User: The target is a putative low molecular weight phosphotyrosine protein phosphatase from Parabasalia, and the binder is a 64-residue minibinder.

Target sequence: MSTSPPRVLFVCLGNIIRSPLCEGYLRHKFVNKVIVDSAACTHDDLGQHPDKYSCKIAREQGFDISSHISKLIKKTDFYDFDIIVSLEKYVQRSLERKKPNDAKCKIVEFAPGVDIINPWCGGLEEFRDMNTQIQKYFPAFIENNLPQLLQ

Starting design: NDDEEEDIVAYRMKLAKQILRYMKKSDSESEKKFLLKNLIKMIKKMEDNPEAVKEILKELIKIL

In silico complex, binder last:
Amino acid sequence: MSTSPPRVLFVCLGNIIRSPLCEGYLRHKFVNKVIVDSAACTHDDLGQHPDKYSCKIAREQGFDISSHISKLIKKTDFYDFDIIVSLEKYVQRSLERKKPNDAKCKIVEFAPGVDIINPWCGGLEEFRDMNTQIQKYFPAFIENNLPQLLQ
Amino acid sequence: NDDEEEDIVAYRMKLAKQILRYMKKSDSESEKKFLLKNLIKMIKKMEDNPEAVKEILKELIKIL
């Protein structure tokens, strides 16, 4: 039995919509069994709390992401996390370019070959479509990348 | 580098076009105002790429 929880970082473009929701869900589902955080791969939306619709969707699912403040992925993150998870192909490419050669973390896609919908500037319906997609792929993501959490 | 720069411009174009699609579908003036504000923000992020800005402005004119 592992004596330390896996360290997971979810990354999306701006860290205000998709990755905070993934972070909150994983933390909620596996309380005290995972160390999880989220970050952005661009400067576009830094220093902000998550979008109101992502916060609403989190609360409907029983957890709260509203205190999160968007932040840029740091070089040290590649050493501090075991697995860094991209929510779309653009982010995957960005992370692969940024990963130091001596970092031992894995860079993985949340849903291989599938971009999680970015509902930026959309309405609640678009955000719900995004969350439906997140929930569709979350079981396979956990099974393939974090199977220790299923014991 | 040049590949990373092209990647982000392509992504921003995708988001700008997404906003344009929402504007085209919207019947709400307050929603259209919100969308236009964010489209302008996105255009500003691409201001060093006049070809990308020109393309988005052409699309916006078709909607107005």

How does the binder sit?

Advisor: All structures and outcomes here are model predictions, with no experiment behind them. The binder's first helix runs from the target's helical Tyr90, Arg93 and Arg97, past Leu13, to the loop carrying Asn118, Trp120 and Cys121. Its second helix also meets that loop, and both reach the target's Asp44.

User: Take E4R with I19E, both in the binder's first helix. Glu4 touches the target's Arg97 and pairs with Lys98, while Ile19 rests on its Trp120 and Cys121.

Advisor: The mutant ranks far lower than the starting design and has no reliable pose. Arginine may repel the basic residues, and glutamate probably suits the nonpolar patch poorly.

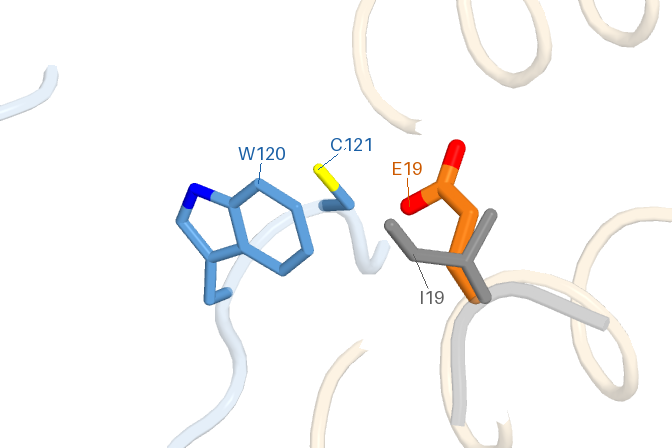
I19E beside the target's Trp120 and Cys121, with the old side chain gray, the new one orange and target residues blue. Dashes in these pictures mark polar contacts in a single prediction; a bond that most other predictions lack is treated as absent in the text.

User: What about Y11N with Q18K? Tyr11 lies against the target's Leu13, Glu88 and Tyr90 and hydrogen-bonds to Glu88 and Asn118. Gln18 bonds to the target backbone at Asn118 and Trp120.

Advisor: It scores far below the start, again without a trustworthy placement. Asparagine offers little nonpolar surface, and lysine cannot both donate and accept hydrogen bonds as glutamine does, so either could be responsible.

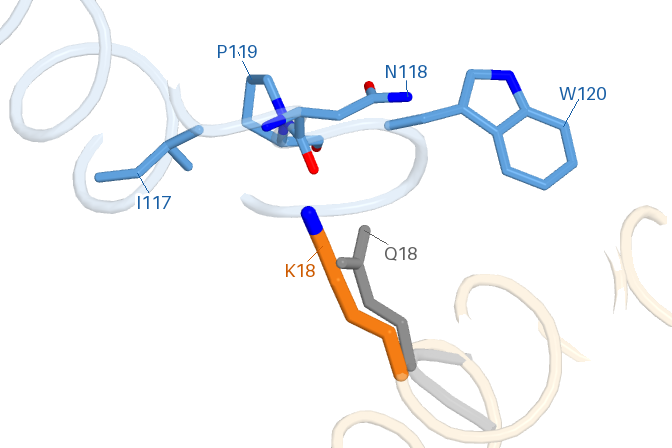
Q18K laid onto the earlier pose, near the target's Asn118 and Trp120.

User: And R12H with K45Y? Both old residues, one on each helix, form salt bridges with the target's Asp44.

Advisor: This pair ranks much lower. His12 only grazes the target's Tyr90, though Tyr45 touches and hydrogen-bonds to Asp44. The binder's Tyr11 and Leu15 also lose contacts with the target's Asn118 and Trp120, respectively. Removing both positive partners of Asp44 is a plausible cause.

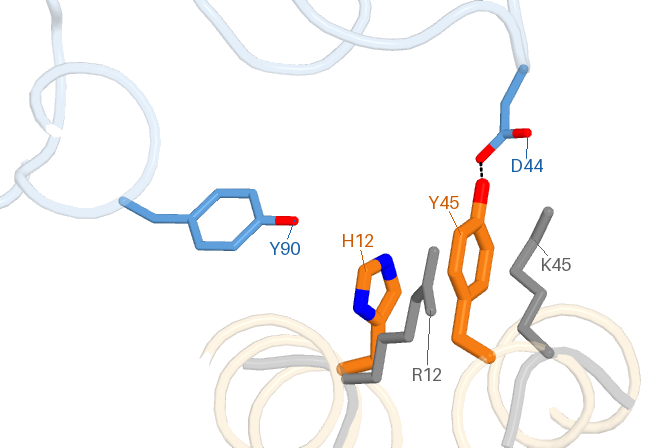
K45Y and R12H near the target's Asp44 and Tyr90, with the old binder laid onto the new pose.

User: Y11F removes the hydroxyl that bonds to the target's Glu88 and Asn118. It comes with L35A, where the second helix brushes the target's Cys121.

Advisor: The mutant scores below the start. Phe11 keeps the target's Leu13 and Tyr90 without the hydrogen bonds, and Ala35 still brushes Cys121. Despite gains elsewhere, the binder's Arg12 loses its salt bridge and Met42 leaves the target's Trp120. The smaller alanine may let the helices shift.

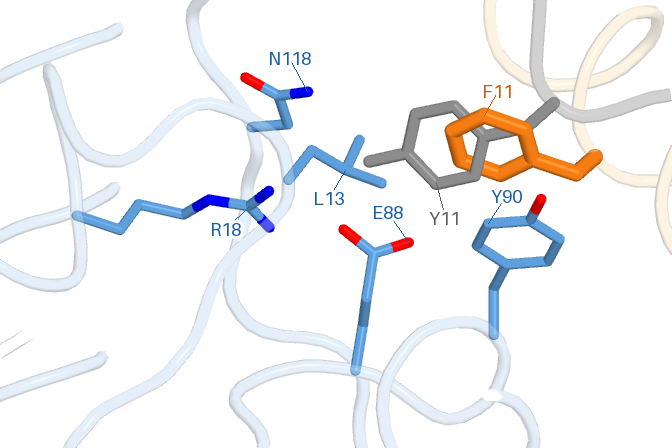
Y11F among the target's Leu13, Glu88, Tyr90 and Asn118.

User: How about E4T with Y22F? Glu4 meets the target's Arg97 and Lys98, and Tyr22 covers its Cys121, Gly122 and Glu126.

Advisor: They rank well below the start. Thr4 hydrogen-bonds to Arg97, and Phe22 keeps the same neighbors. The lost salt bridge or hydroxyl may matter, but the contacts hardly explain so large a drop.

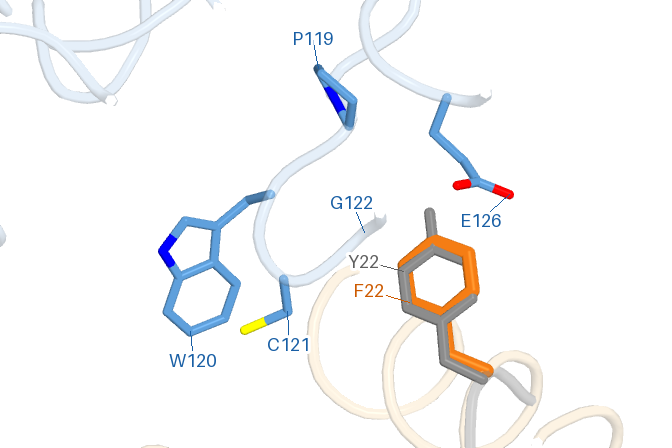
Y22F against the target's Cys121, Gly122 and Glu126.

User: Suppose E4L replaces that same acid, while F34V changes the second-helix ring resting on the target's Cys121.

Advisor: That ranks lower. Leu4 touches the target's Tyr90, Arg93, Ser94 and Arg97, but Val34 makes no lasting contact, and the binder's Asp7 loses its bridge to Arg97. The added packing apparently cannot offset the lost charge pairs and ring.

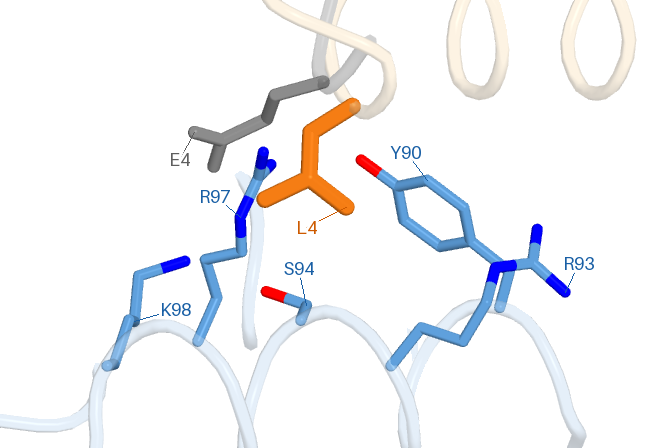
E4L near the target's Tyr90, Arg93, Ser94, Arg97 and Lys98.

User: What of F34L with K45Y? The old residues meet the target's Cys121 and Asp44, respectively.

Advisor: The mutant scores far below the start. Leu34 loses hold of Cys121, and Tyr45 packs against Asp44 and bonds to its backbone. The binder's Lys41 gains a salt bridge to the target's Asp45, which seemingly cannot replace the original charge pair and ring.

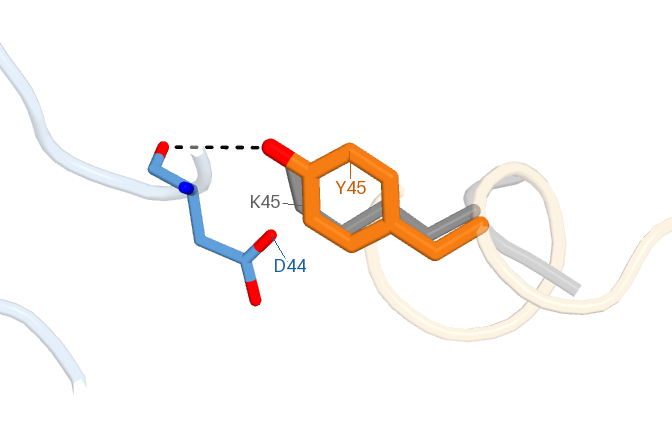
K45Y beside the target's Asp44.

User: Consider K14L with Y22S, both in the first helix. Lys14 skims the target's Asp115, and Tyr22 lies over its Cys121, Gly122 and Glu126.

Advisor: This ranks far lower, and its pose is uncertain. Serine is probably too small to cover the loop, and leucine removes a positive charge near an acid.

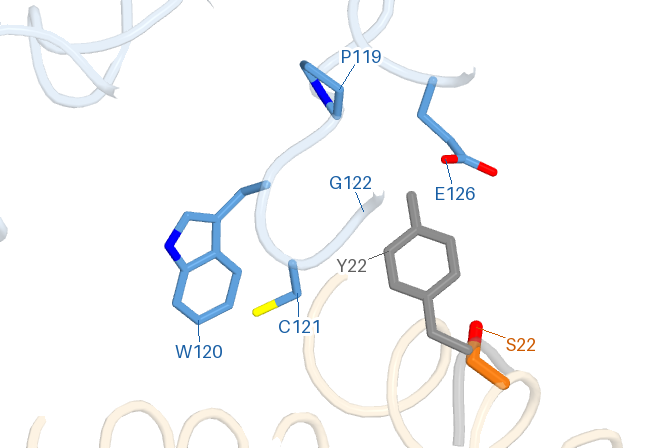
Y22S near the target's Cys121, Gly122 and Glu126.

User: And Q18I with I19V? Gln18 bonds to the target backbone at Asn118 and Trp120, and Ile19 touches its Trp120 and Cys121.

Advisor: The pair scores much below the start. Val19 retains both contacts, whereas Ile18 holds none steadily. Isoleucine's side chain cannot hydrogen-bond, making it the likelier culprit.

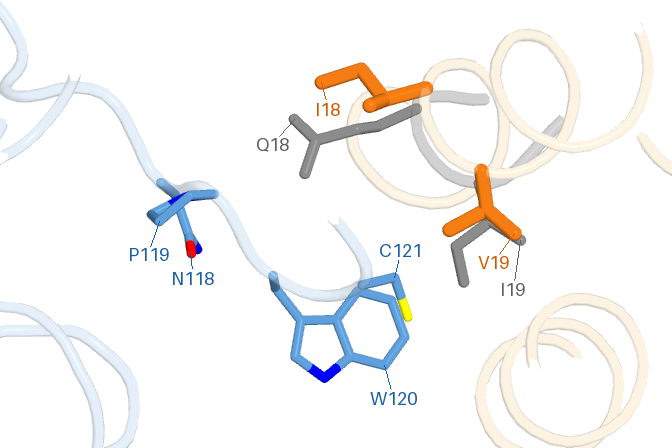
I19V and Q18I along the target's Asn118, Trp120 and Cys121.

User: What happens with Y11M and E31R? Tyr11 contacts the target's Leu13, Glu88, Tyr90 and Asn118, while Glu31, in the second helix, has no stable target partner.

Advisor: This mutant ranks higher and becomes the current lead, so both substitutions carry forward. Met11 packs against Leu13 and Tyr90, showing that the tyrosine's hydrogen bonds are dispensable here. Arg31 bonds to the target backbone at Cys121. Flexible nonpolar packing and a new grip on the loop could each contribute.

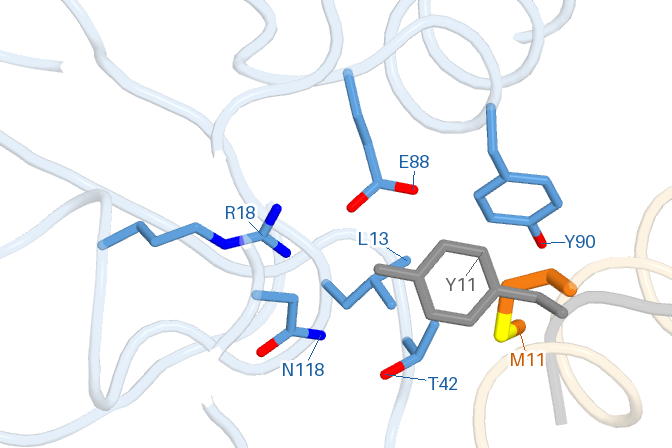
Y11M among the target's Leu13, Glu88, Tyr90 and Asn118.

User: On that background, how do E4D and F34H fare? Glu4 now touches just the target's Arg97, and Phe34 still rests on its Cys121.

Advisor: They score far below the current lead. Asp4 forms a salt bridge with Arg97, but His34 has no persistent contact. The smaller, more polar ring looks like the weak point.

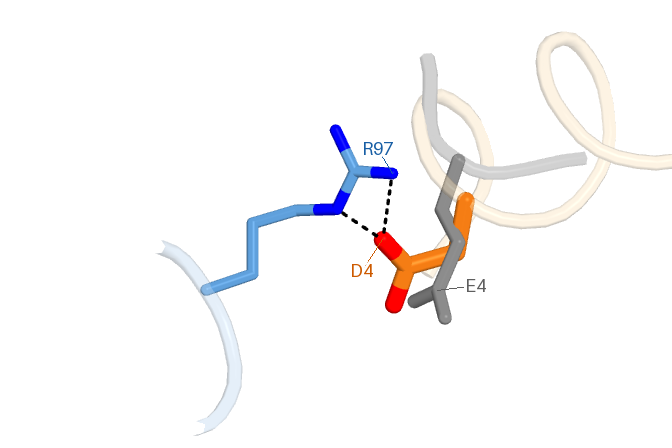
E4D beside the target's Arg97.

User: What about D7E with N38Q? Asp7, in the first helix, touches the target's Tyr90 and pairs with Arg93 and Arg97. Asn38, in the second, meets its Trp120 and Cys121.

Advisor: The mutant ranks lower. Glu7 keeps both salt bridges, but Gln38 loses Trp120, and the binder's Phe34 leaves Cys121. The longer amide may crowd the loop.

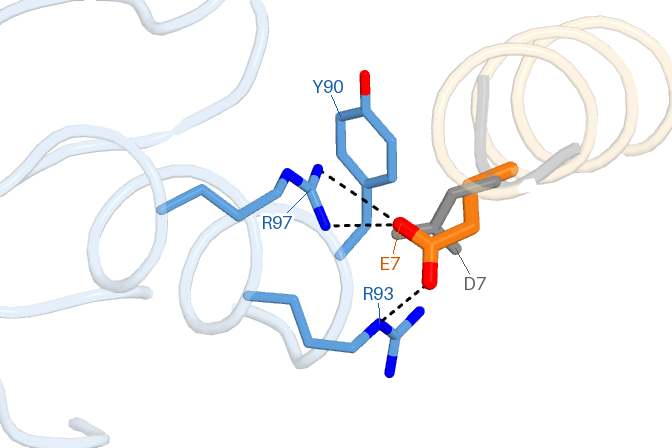
D7E with the target's Tyr90, Arg93 and Arg97.

User: Try E4D with Q18T, changing the residues that touch the target's Arg97 and bond to its loop backbone.

Advisor: It scores below the current lead. Asp4 pairs with the target's Arg97 and Lys98 and bonds to Ser94, while the binder's Ile8 moves from the target's Tyr90 to Thr42. Thr18 makes no steady contact, probably being too short to reach the backbone.

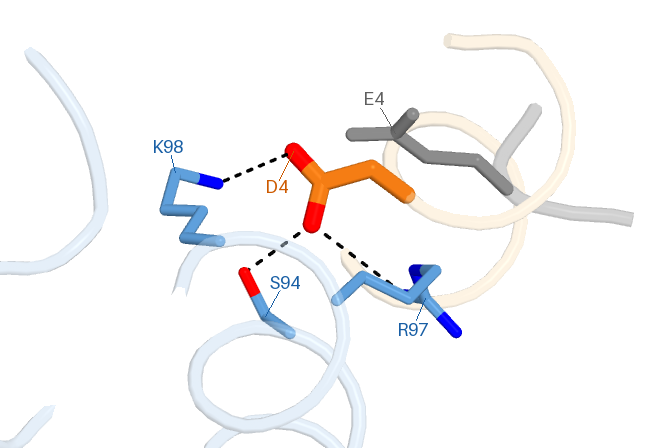
E4D near the target's Ser94, Arg97 and Lys98.

User: And D7Y with F34I? Asp7 meets the target's Tyr90, Arg93 and Arg97, and Phe34 its Cys121.

Advisor: These rank much lower. Tyr7 keeps only Tyr90, and Ile34 does not stay against the target. Losing the charge pairs and the ring's packing probably both hurt.

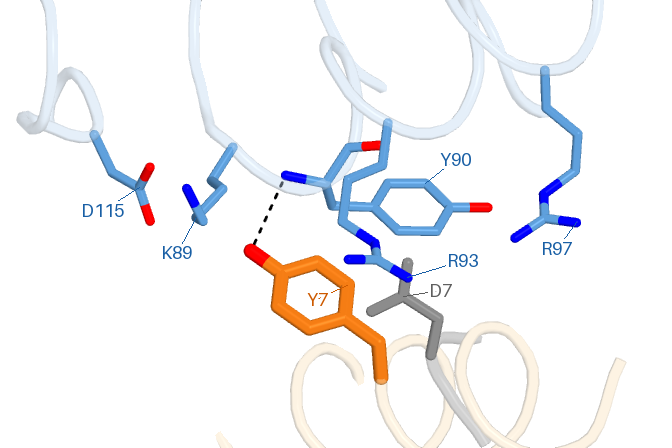
D7Y near the target's Tyr90, Arg93 and Arg97.

User: How about I8E with I19V? In the first helix, Ile8 leans on the target's Tyr90, and Ile19 on its Trp120 and Cys121.

Advisor: The mutant scores above the current lead and replaces it, with both substitutions retained. Glu8 only grazes Tyr90, while Val19 keeps both neighbors. The contacts don't explain the gain, but valine's tolerance here supports suspecting Q18I in the earlier pairing.

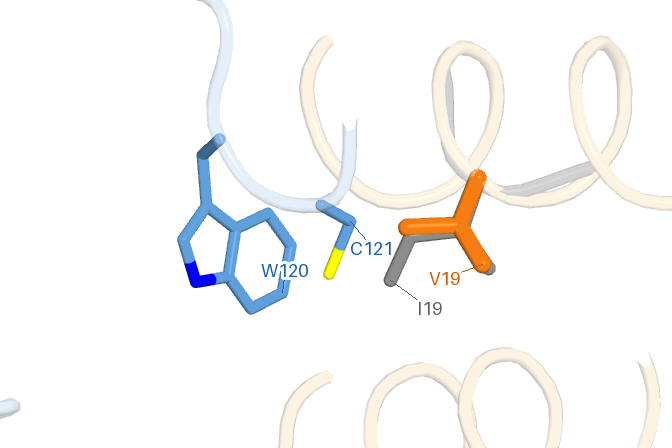
I19V against the target's Trp120 and Cys121.

User: What of L35P with N38L? Leu35 brushes the target's Cys121, and Asn38 touches its Trp120 and Cys121.

Advisor: This ranks far below the current lead. Leu38 keeps both contacts, but the binder's Pro35, Val19, Arg31 and Phe34 all lose Cys121. Proline, lacking a backbone NH, probably distorts the second helix.

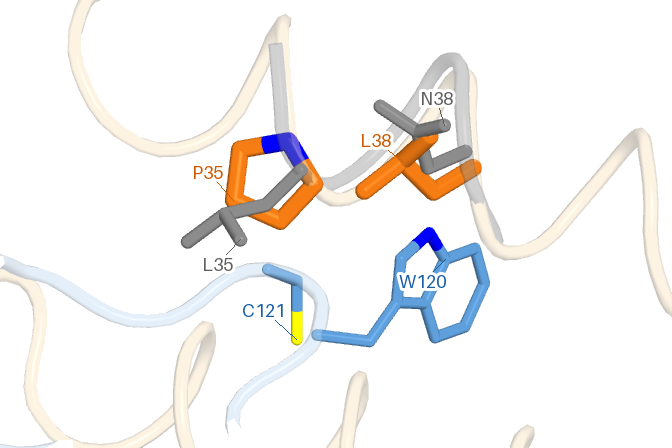
N38L and L35P near the target's Trp120 and Cys121.

User: Consider D7F with N38K. Asp7 touches the target's Tyr90 and pairs with its two arginines, while Asn38 sits against its Trp120 and Cys121.

Advisor: The pair scores much lower. Phe7 touches Tyr90 and Arg93 but cannot form salt bridges. Lys38 keeps its neighbors, yet the binder's Phe34 loses Cys121. Lost charge pairing and crowding are both plausible causes.

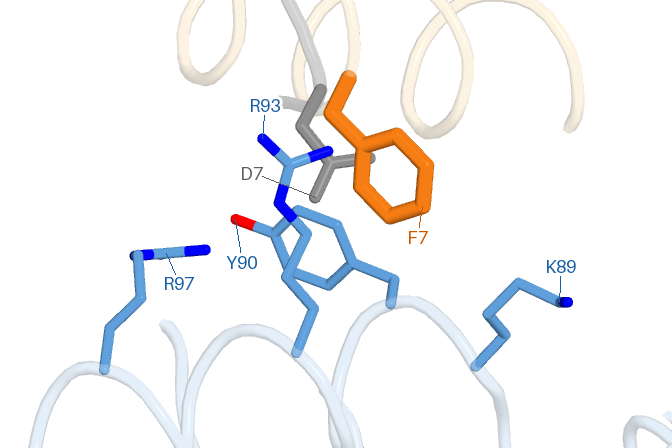
D7F near the target's Tyr90, Arg93 and Arg97.

User: And M11E with L15F? Met11 lies on the target's Leu13 and Tyr90, and Leu15, a turn along the helix, on its Trp120.

Advisor: The mutant ranks far lower. Phe15 adds the target's Leu13 and Asn118, and the binder's Lys14 pairs with the target's Glu88. Glu11 keeps its packing but sits close to Glu88, so repulsion may outweigh those gains.

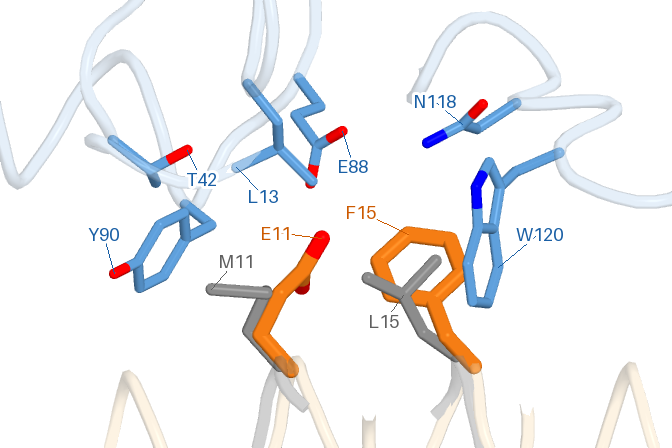
M11E and L15F among the target's Leu13, Glu88, Tyr90, Asn118 and Trp120.

User: What about M11V with Q18T? Met11 packs against the target's Leu13 and Tyr90, and Gln18 bonds to its loop backbone.

Advisor: It scores below the current lead. Val11 keeps both neighbors, while Thr18 again has no lasting contact, suggesting that the missing backbone bonds matter.

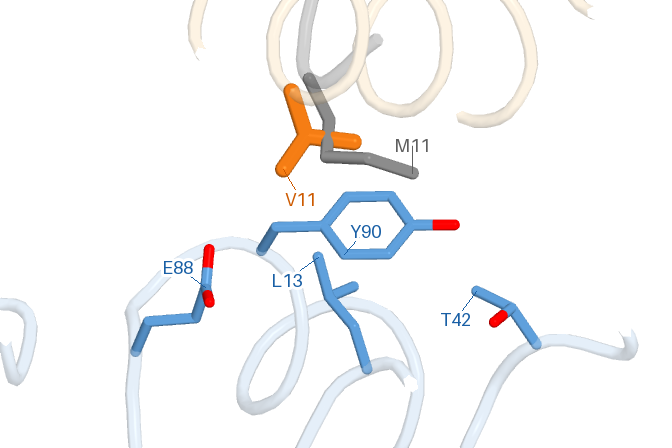
M11V near the target's Leu13 and Tyr90.

User: Which design is best overall, and what does this target want?

Advisor: The best carries I8E, Y11M, I19V and E31R. It ranks far higher than the start, with a confidently predicted interface.

Final design: NDDEEEDEVAMRMKLAKQVLRYMKKSDSESRKKFLLKNLIKMIKKMEDNPEAVKEILKELIKIL

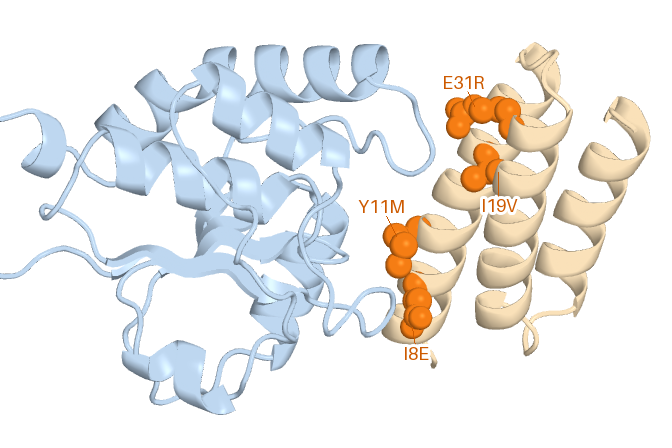
The final complex, with the target pale blue, the binder pale orange and side chains that differ from the start as orange spheres.

Since the substitutions come in pairs, individual preferences are inferences. The predictions favor a binder that surrounds the target's Trp120 and Cys121 with nonpolar Leu15, Val19 and Met42, aromatic Tyr22 and Phe34, and compact Asn38, while Gln18 and Arg31 hydrogen-bond to that loop's backbone. They favor a nonpolar residue such as methionine at binder position 11, against the target's Leu13 and Tyr90. They also favor complementary charges: binder acids at 4 and 7 near the target's Arg93 and Arg97, the binder's Arg12 and Lys45 at the target's Asp44, and its Lys14 at the target's Asp115.

In the binder, they disfavor acids at 11 or 19, aromatics replacing the charges at 7 or 45, proline in the second helix, and giving up Gln18 or Phe34.